Our target is the catalytic subunit of molybdopterin synthase from Leptospiraceae, an enzyme that helps build the molybdenum cofactor.

Here is its sequence: MDHITENKIEITDIIPSLPSMGGYVLFAGIVRNLNEGKMVTHLEYEAYSEMANQMIHSIIMDSKNKWELQYANCIHRLGSLDVGEIAVIVSTGSVHREEAYLANRYIIDRVKHEVPIWKKEYFTDGSSEWSKGCVHDTNHE

And here is our starting design, a 76-residue minibinder: MIKKETLKEVLEFVDNRDENIGKEFIIDDFKFKLIHNGDTPRLLVLKKGKPKFVLDVEDEEFEEILEEKLEKVEKE

Predicted structure:
């Protein structure tokens, strides 16, 4: 699968050597150590991998139809991730920086909204919880 | 054709999403799962165990889109 991996994502030699590419944008979603006032030890990402991979591919192809891109890719990691590890990268390159920024944002927003990838958070107190996002005091029972 | 009562039950499940994230709701050969990636809550719909589509439950047209997509999947 080109867009889904269980391997650690490393940002080494990250910028492709493309003669016509004048702007490159990298987004990295990184596991944080705090969520809703609780200290996070690690996350577990789950997905329907074949569907997720096909959808990310389609999103990238769609972005190439909307902008003239020299490079576009997205890789999302599944499985157990420690704090500080990379969960997702989105890379875009274009002749000038504007298209790379626009496409990068478009890709990550669509991935976050449309692709069946979800996470469970594990905390230092030994508890675990499916992620609820940034939901604050207004949603108390 | 999707029964109106089925659609109502799914909407009630989604309306309680703060309590229902990570939970499943099964009716007939459909399964509905509320999932969250840390950014937005979404409804994942499966039929006969196969994933069919995902919808953003906070979309202002969510109910209309849900009904439309359920009708398409039911006809399959």
């Amino acid at each position: 699968m080109d867009h889904i991996t269980e391997n650690k994502i490393e940002i080494t030699d990250i910028i492709p050597s493309l003669p016509s590419m004048g702007g490159y944008v990298l987004f990295a979603g990184i596991v944080r150590n705090l969520n809703e006032g609780k200290m996070v030890t690690h996350l577990e990402y789950e997905a329907y991998s074949e569907m997720a991979n096909q959808m990310i591919h389609s999103i990238i192809m769609d972005s190439k139809n909307k902008w003239e891109l020299q490079y576009a890719n997205c890789i999302h990691r599944l499985g157990s991730l420690d704090v500080g590890e990379i969960a997702v990268i989105v890379s875009t390159g274009s002749v000038h920086r504007e298209e790379a920024y626009l496409a990068n944002r478009y890709i990550i927003d669509r991935v976050k909204h449309e692709v069946p990838i979800w996470k469970k958070e594990y905390f230092t107190d030994g508890s675990s919880e499916w992620s609820k996002g940034c939901v604050h005091d207004t949603n108390h029972e | 054709m999707i029964k109106k009562e089925t659609l109502k039950e799914v909407l009630e499940f989604v309306d309680n999403r703060d309590e229902n994230i990570g939970k499943e709701f099964i009716i007939d050969d459909f399964k509905f799962k509320l999932i969250h990636n840390g950014d937005t809550p979404r409804l994942l719909v499966l039929k006969k165990g196969k994933p069919k589509f995902v919808l953003d439950v906070e979309d202002e047209e969510f109910e209309e889109i849900l009904e439309e997509k359920l009708e398409k999947v039911e006809k399959e």

The site centres on target residues Lys112 to Trp118, running from a helix through a loop into a strand, flanked by Tyr48 and Met51 and by Ser131 and Lys132. It offers hydrophobic side chains to cover and backbone groups to hydrogen-bond. Nothing here is measured in a lab: structures and outcomes alike are computed.

The starting design is our current lead, and mutations are always in the binder. We begin with Asp18Arg, Pro51Lys and Asp56Asn. Binder Pro51 rests against target Tyr48 and Met51, while the aspartates graze target Lys132 and His113, respectively. Given these mutations, the model expects diminished binding. It cannot place the variant reliably, perhaps because a charged lysine suits that hydrophobic patch poorly.

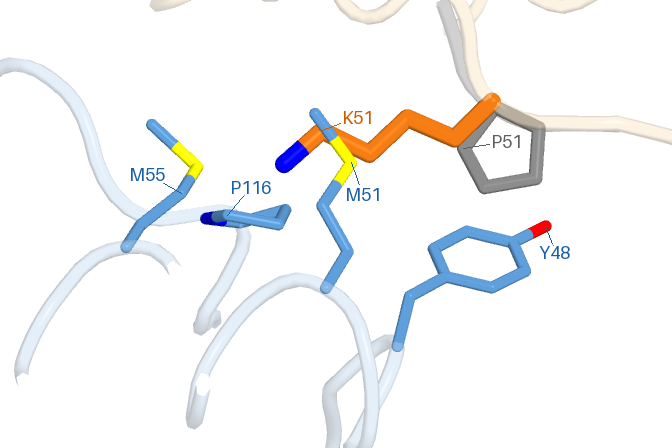
Pro51Lys, overlaid on the lead's pose near target Tyr48 and Met51, with the old side chain gray, the new one orange and target residues blue. Dashes in these pictures mark polar contacts in a single prediction; the text goes by what most predictions agree on, which may be fewer bonds.

Next come Glu19Asp, His36Leu and Pro51Leu. Glu19 has no steady partner, His36 lies against target Ser131 and Lys132 and hydrogen-bonds to the latter's backbone, and Pro51 covers the patch we just saw. The short version: likely worse binding. No dependable pose emerges, so we cannot single out a cause.

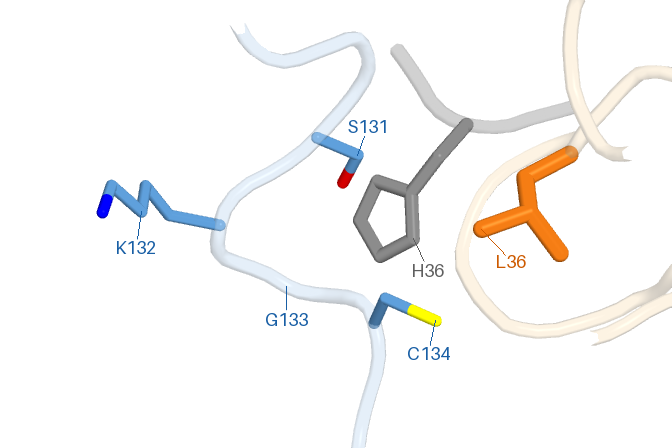
His36Leu beside target Ser131, Lys132 and Gly133.

Now consider Ile21Trp, Ile35Trp and Leu46Phe. Ile21, in a loop, brushes target Trp130 and Ser131, while the strand residues Ile35 and Leu46 meet target Trp118 and Tyr48, respectively. As a result of these mutations, predicted affinity is lost. The placement is uncertain, and the larger aromatic side chains may simply not fit.

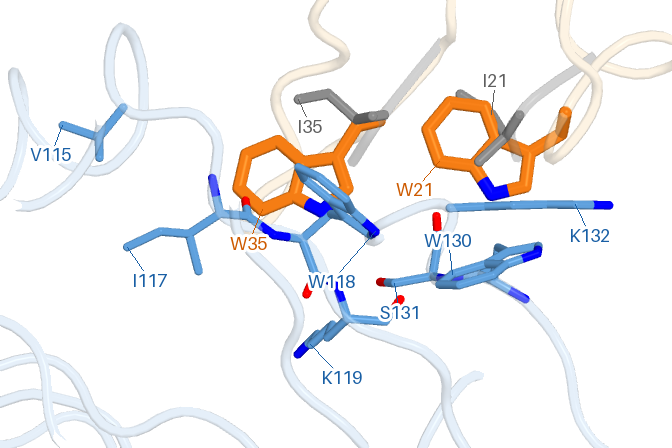
Ile35Trp and Ile21Trp, overlaid on the lead's pose near target Trp118 and Trp130.

Take Asp18Ala, His36Leu and Pro51Phe, which replace two neighbours of target Lys132 and the proline on target Tyr48 and Met51. If these are introduced, the predicted verdict for binding is impairment, again without a reliable pose. Both His36Leu and a larger residue at 51 are now repeat suspects.

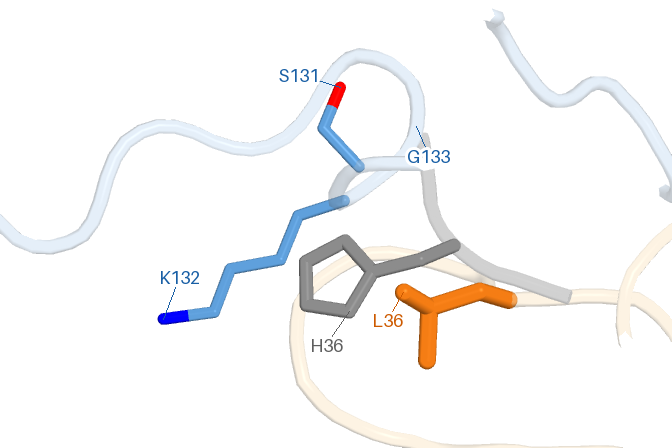
His36Leu with target Ser131 through Gly133.

The next variant carries Ile35Arg, Asp39Leu and Leu46Tyr, where the old residues touch target Trp118, Lys112 and Tyr48, in that order. Given this set, we get a prediction of weaker binding. There is no trustworthy structure to inspect, but putting a charge in place of Ile35's hydrophobic contact could be costly.

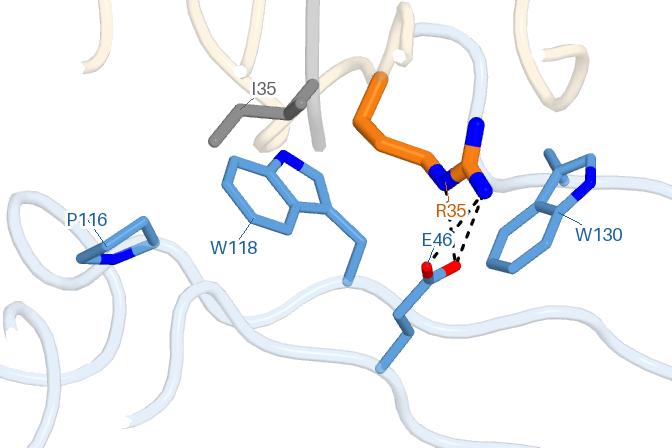
Ile35Arg near target Pro116, Trp118 and Trp130.

What about Asp18Arg, His36Phe and Thr40Ser? Asp18 skims target Lys132, His36 bonds to that residue's backbone, and Thr40 just reaches target His113. In short, likely no change in binding, so we keep the current lead. Phe36 lies along target Ser131 to Gly133 and Val135, Arg18 makes hydrogen bonds in that region, and Ser40 has no steady partner. These gains may only offset the hydrogen bonds lost from binder His36 and Gly38.

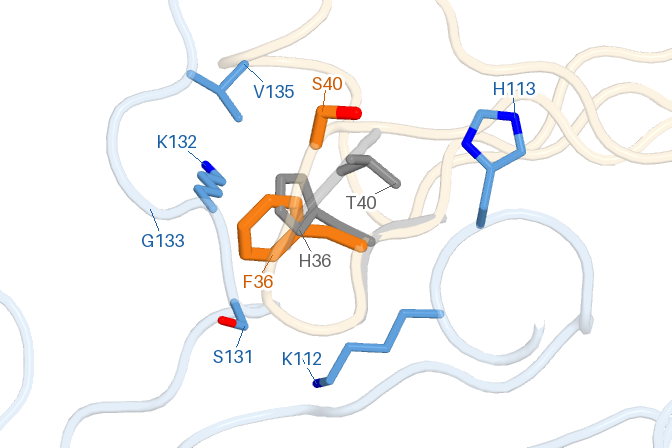
His36Phe and Thr40Ser with target His113, Lys132 and Val135.

Then we have Glu19Asn, His36Val and Val54Leu. Glu19 makes no lasting contact, His36 adjoins target Ser131 and Lys132, and Val54 sits on target Glu114 and Pro116. With these changes, computed affinity falls and the pose is unresolved. Leucine may be too long for position 54, though the other mutations could be responsible.

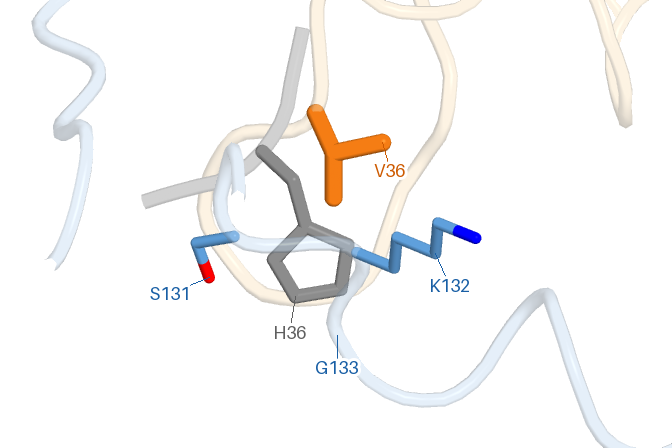
His36Val beside target Ser131 and Lys132.

His36Arg and Asp56Gly change that same histidine and an aspartate lightly touching target His113. If we introduce both, the modelled verdict is no change in binding, and neither is kept. Arg36 bonds to the backbone of target Lys119 and Ser131, but binder Asn37 and Gly38 lose their hydrogen bonds, which suggests an even trade.

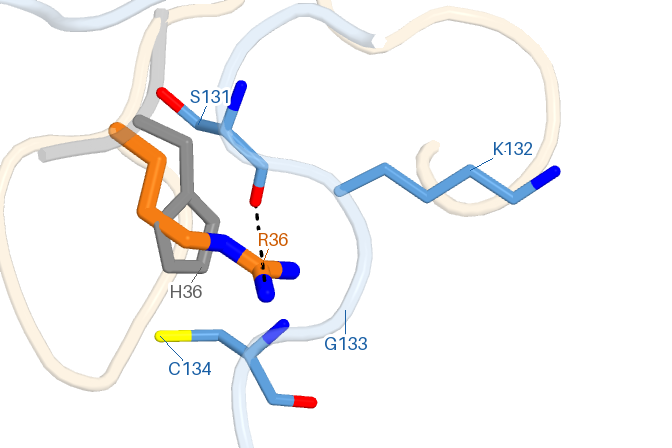
His36Arg with target Ser131 through Cys134.

Now try Ile21Met, Asp39Glu and Leu44Val. Ile21 grazes target Trp130 and Ser131, Asp39 leans on target Lys112, and Leu44, on the third strand, meets target Tyr48, Pro116 and Trp118. Given these mutations, the model expects greatly improved binding, and this becomes the current lead.

Met21 now contacts target Lys132, Glu39 stays on target Lys112, and Val44 keeps only target Tyr48, which binder Lys33 also reaches. The smaller valine may let the sheet settle, and the longer glutamate may better complement lysine's charge, but the contacts alone do not explain so large a gain.

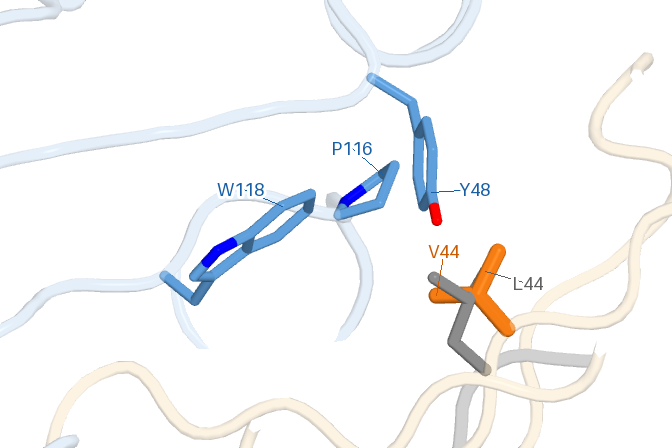
Leu44Val among target Tyr48, Pro116 and Trp118.

On this background come Glu39Arg and Leu46Ala, whose old side chains touch target Lys112 and Tyr48, respectively. The short version: likely much worse binding. The model finds no convincing pose. Arginine may repel the lysine, and alanine may leave the tyrosine uncovered.

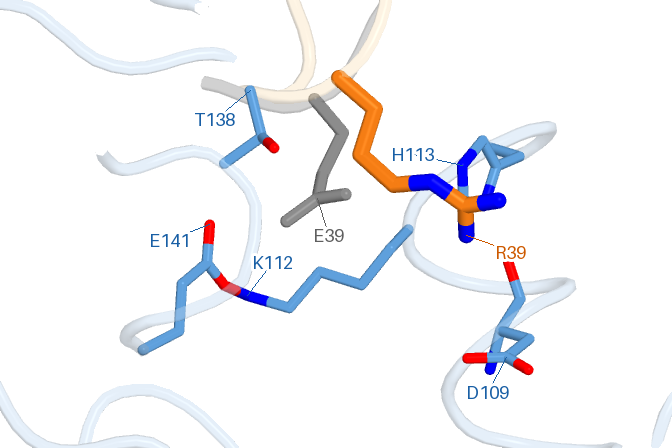
Glu39Arg, overlaid on the lead's pose near target Lys112 and His113.

Next are Glu39Tyr and Arg42Gln. Glu39 contacts target Lys112, while Arg42 lies against target His113 and bonds to the backbone of target Val115. As a result of this pair, predicted affinity is gained, and we carry both forward.

Tyr39 spans target Lys112 and His113, and Gln42 rests on target Pro116 while bonding to the backbone of target Glu114. Binder Asn37 gains bonds to the target backbone at His113 and Val115, as does binder Thr40 at His113, although binder Met21 and His36 give up contacts. Plausibly, the shorter, neutral glutamine lets the neighbouring loop engage that backbone, but the tyrosine may matter as much.

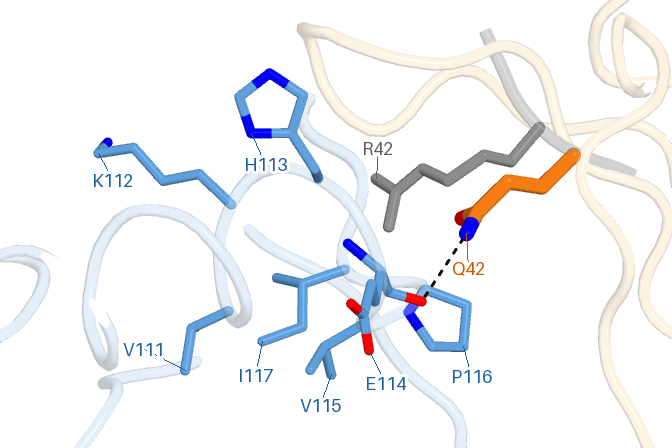
Arg42Gln along target Lys112 through Pro116.

We move to Tyr39Asn, Phe53Tyr and Val54Leu. Tyr39 covers target Lys112 and His113, Phe53 brushes target Met51, and Val54 now sits on target Met55 and Pro116. If these go in, the computed verdict for binding is severe impairment, with no reliable placement. Val54Leu is under suspicion again, although removing the ring at 39 could also explain it.

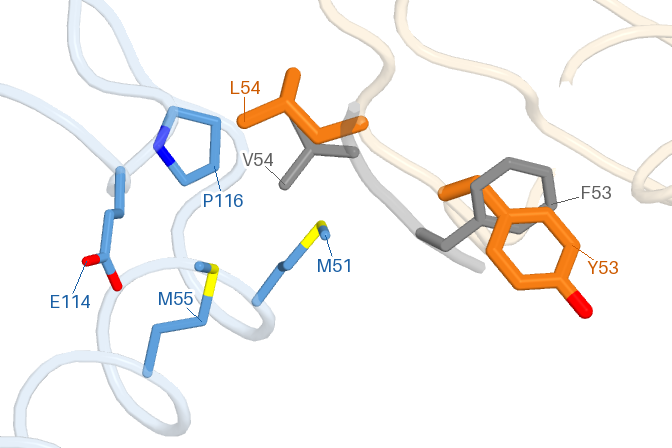
Val54Leu and Phe53Tyr near target Met51, Met55 and Pro116.

Consider Asn37Tyr and Gln42Phe. Between them, the old amides bond to the target backbone from Lys112 to Val115. Given these replacements, the model expects sharply diminished binding. The pose is uncertain, but bulky rings are unlikely to reproduce the hydrogen bonds of compact amides.

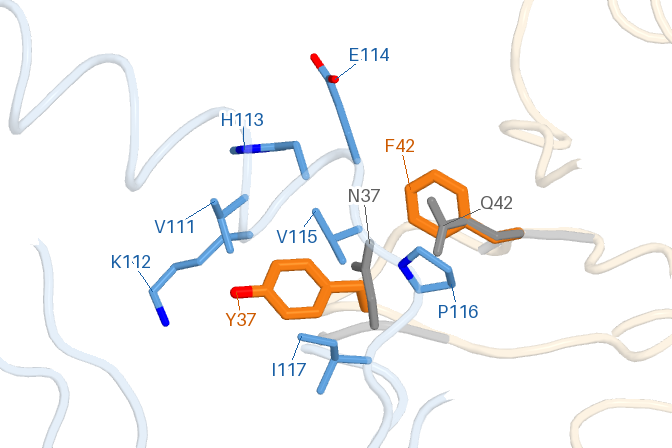
Asn37Tyr and Gln42Phe, overlaid on the lead's pose along target Lys112 through Pro116.

Another variant combines Met21Ala, Gly22Ile, Thr40Gln and Pro51Ala. Met21 and Gly22 have no steady partners in the current lead, Thr40 bonds to the backbone of target His113, and Pro51 lies on target Tyr48 and Met51. In brief, likely better binding, and all four join the current lead.

Ile22 adds contact with target Trp118 and Trp130, Ala21 grazes the latter, and Gln40 and Ala51 keep their predecessors' partners. Covering the tryptophans is an attractive explanation, though no variant isolates it.

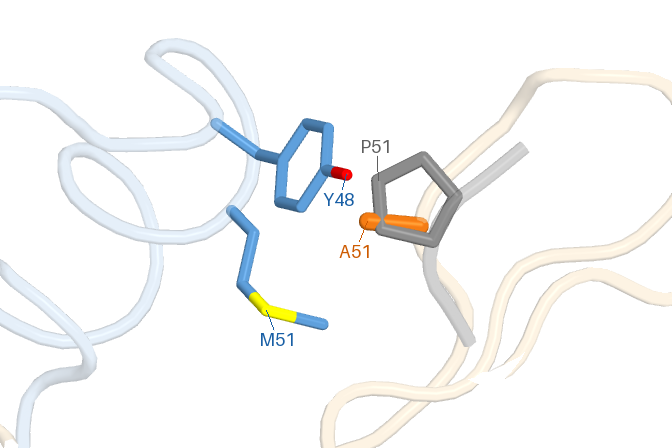
Pro51Ala beside target Tyr48 and Met51.

Now for His36Asp and Gly38Gln. His36 touches target Lys132 and bonds to its backbone, while Gly38 skims target Lys132 and Gly133. With this pair, predicted affinity is neither gained nor lost, so the current lead stands. Asp36 keeps the contact but loses the bond, while Gln38 bonds to target His76 and touches target Lys112, perhaps compensating.

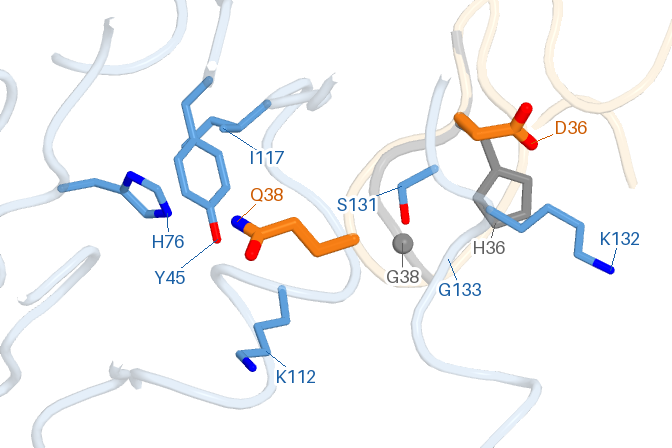
His36Asp and Gly38Gln with target His76, Lys112 and Lys132.

Asn20Asp and Lys72Glu alter a loop residue grazing target Trp130 and Lys132 and a helix residue with no steady contact. If we make these changes, the predicted verdict is unchanged binding, and neither is adopted. Asp20 only brushes target Lys132 and Glu72 still has no partner, so both are probably too peripheral to matter much.

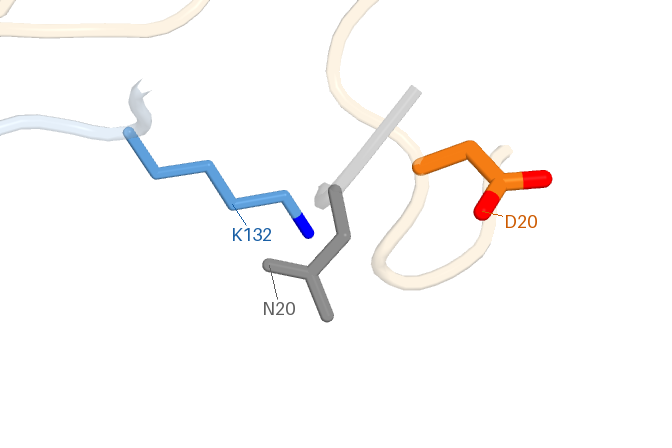
Asn20Asp near target Lys132.

Our best design therefore carries Ile21Ala, Gly22Ile, Asp39Tyr, Thr40Gln, Arg42Gln, Leu44Val and Pro51Ala. It is predicted to bind far better than the start, with a confidently modelled interface.

Here is its sequence: MIKKETLKEVLEFVDNRDENAIKEFIIDDFKFKLIHNGYQPQLVVLKKGKAKFVLDVEDEEFEEILEEKLEKVEKE

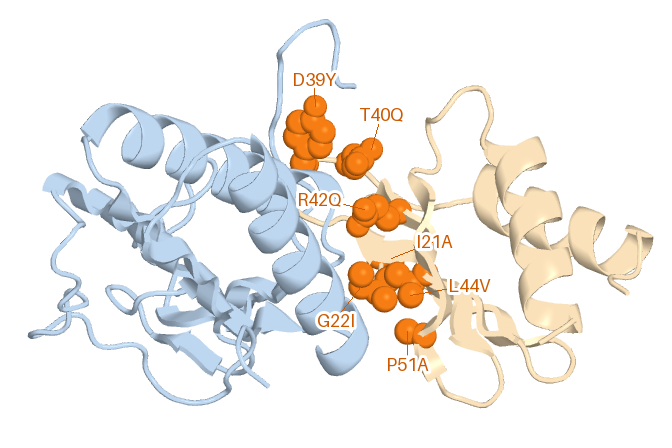
The whole final complex, with the target pale blue, the binder pale orange and side chains that differ from the start as orange spheres.

So what does this target want? Because the mutations come in groups, each preference is an inference. The predictions favor modest hydrophobic side chains on the binder: Ile22 and Ile35 against target Trp118, and Val44, Leu46, Ala51 and Val54 across target Tyr48, Met51, Met55 and Pro116. They also favor neutral amides at binder positions 37, 40 and 42, bonding to the target backbone from Lys112 to Val115, with binder Tyr39 against target His113. Binder position 36 looks more permissive, accommodating phenylalanine, arginine or aspartate, though leucine and valine appear only in losing variants.

On the binder, the predictions argue against aromatic rings replacing the amides at 37 and 42, larger residues at 35, 51 and 54, rings or alanine at 46, and arginine, leucine or asparagine at 39. What they favor overall is a compact hydrophobic face beside a polar loop that fits the target's backbone.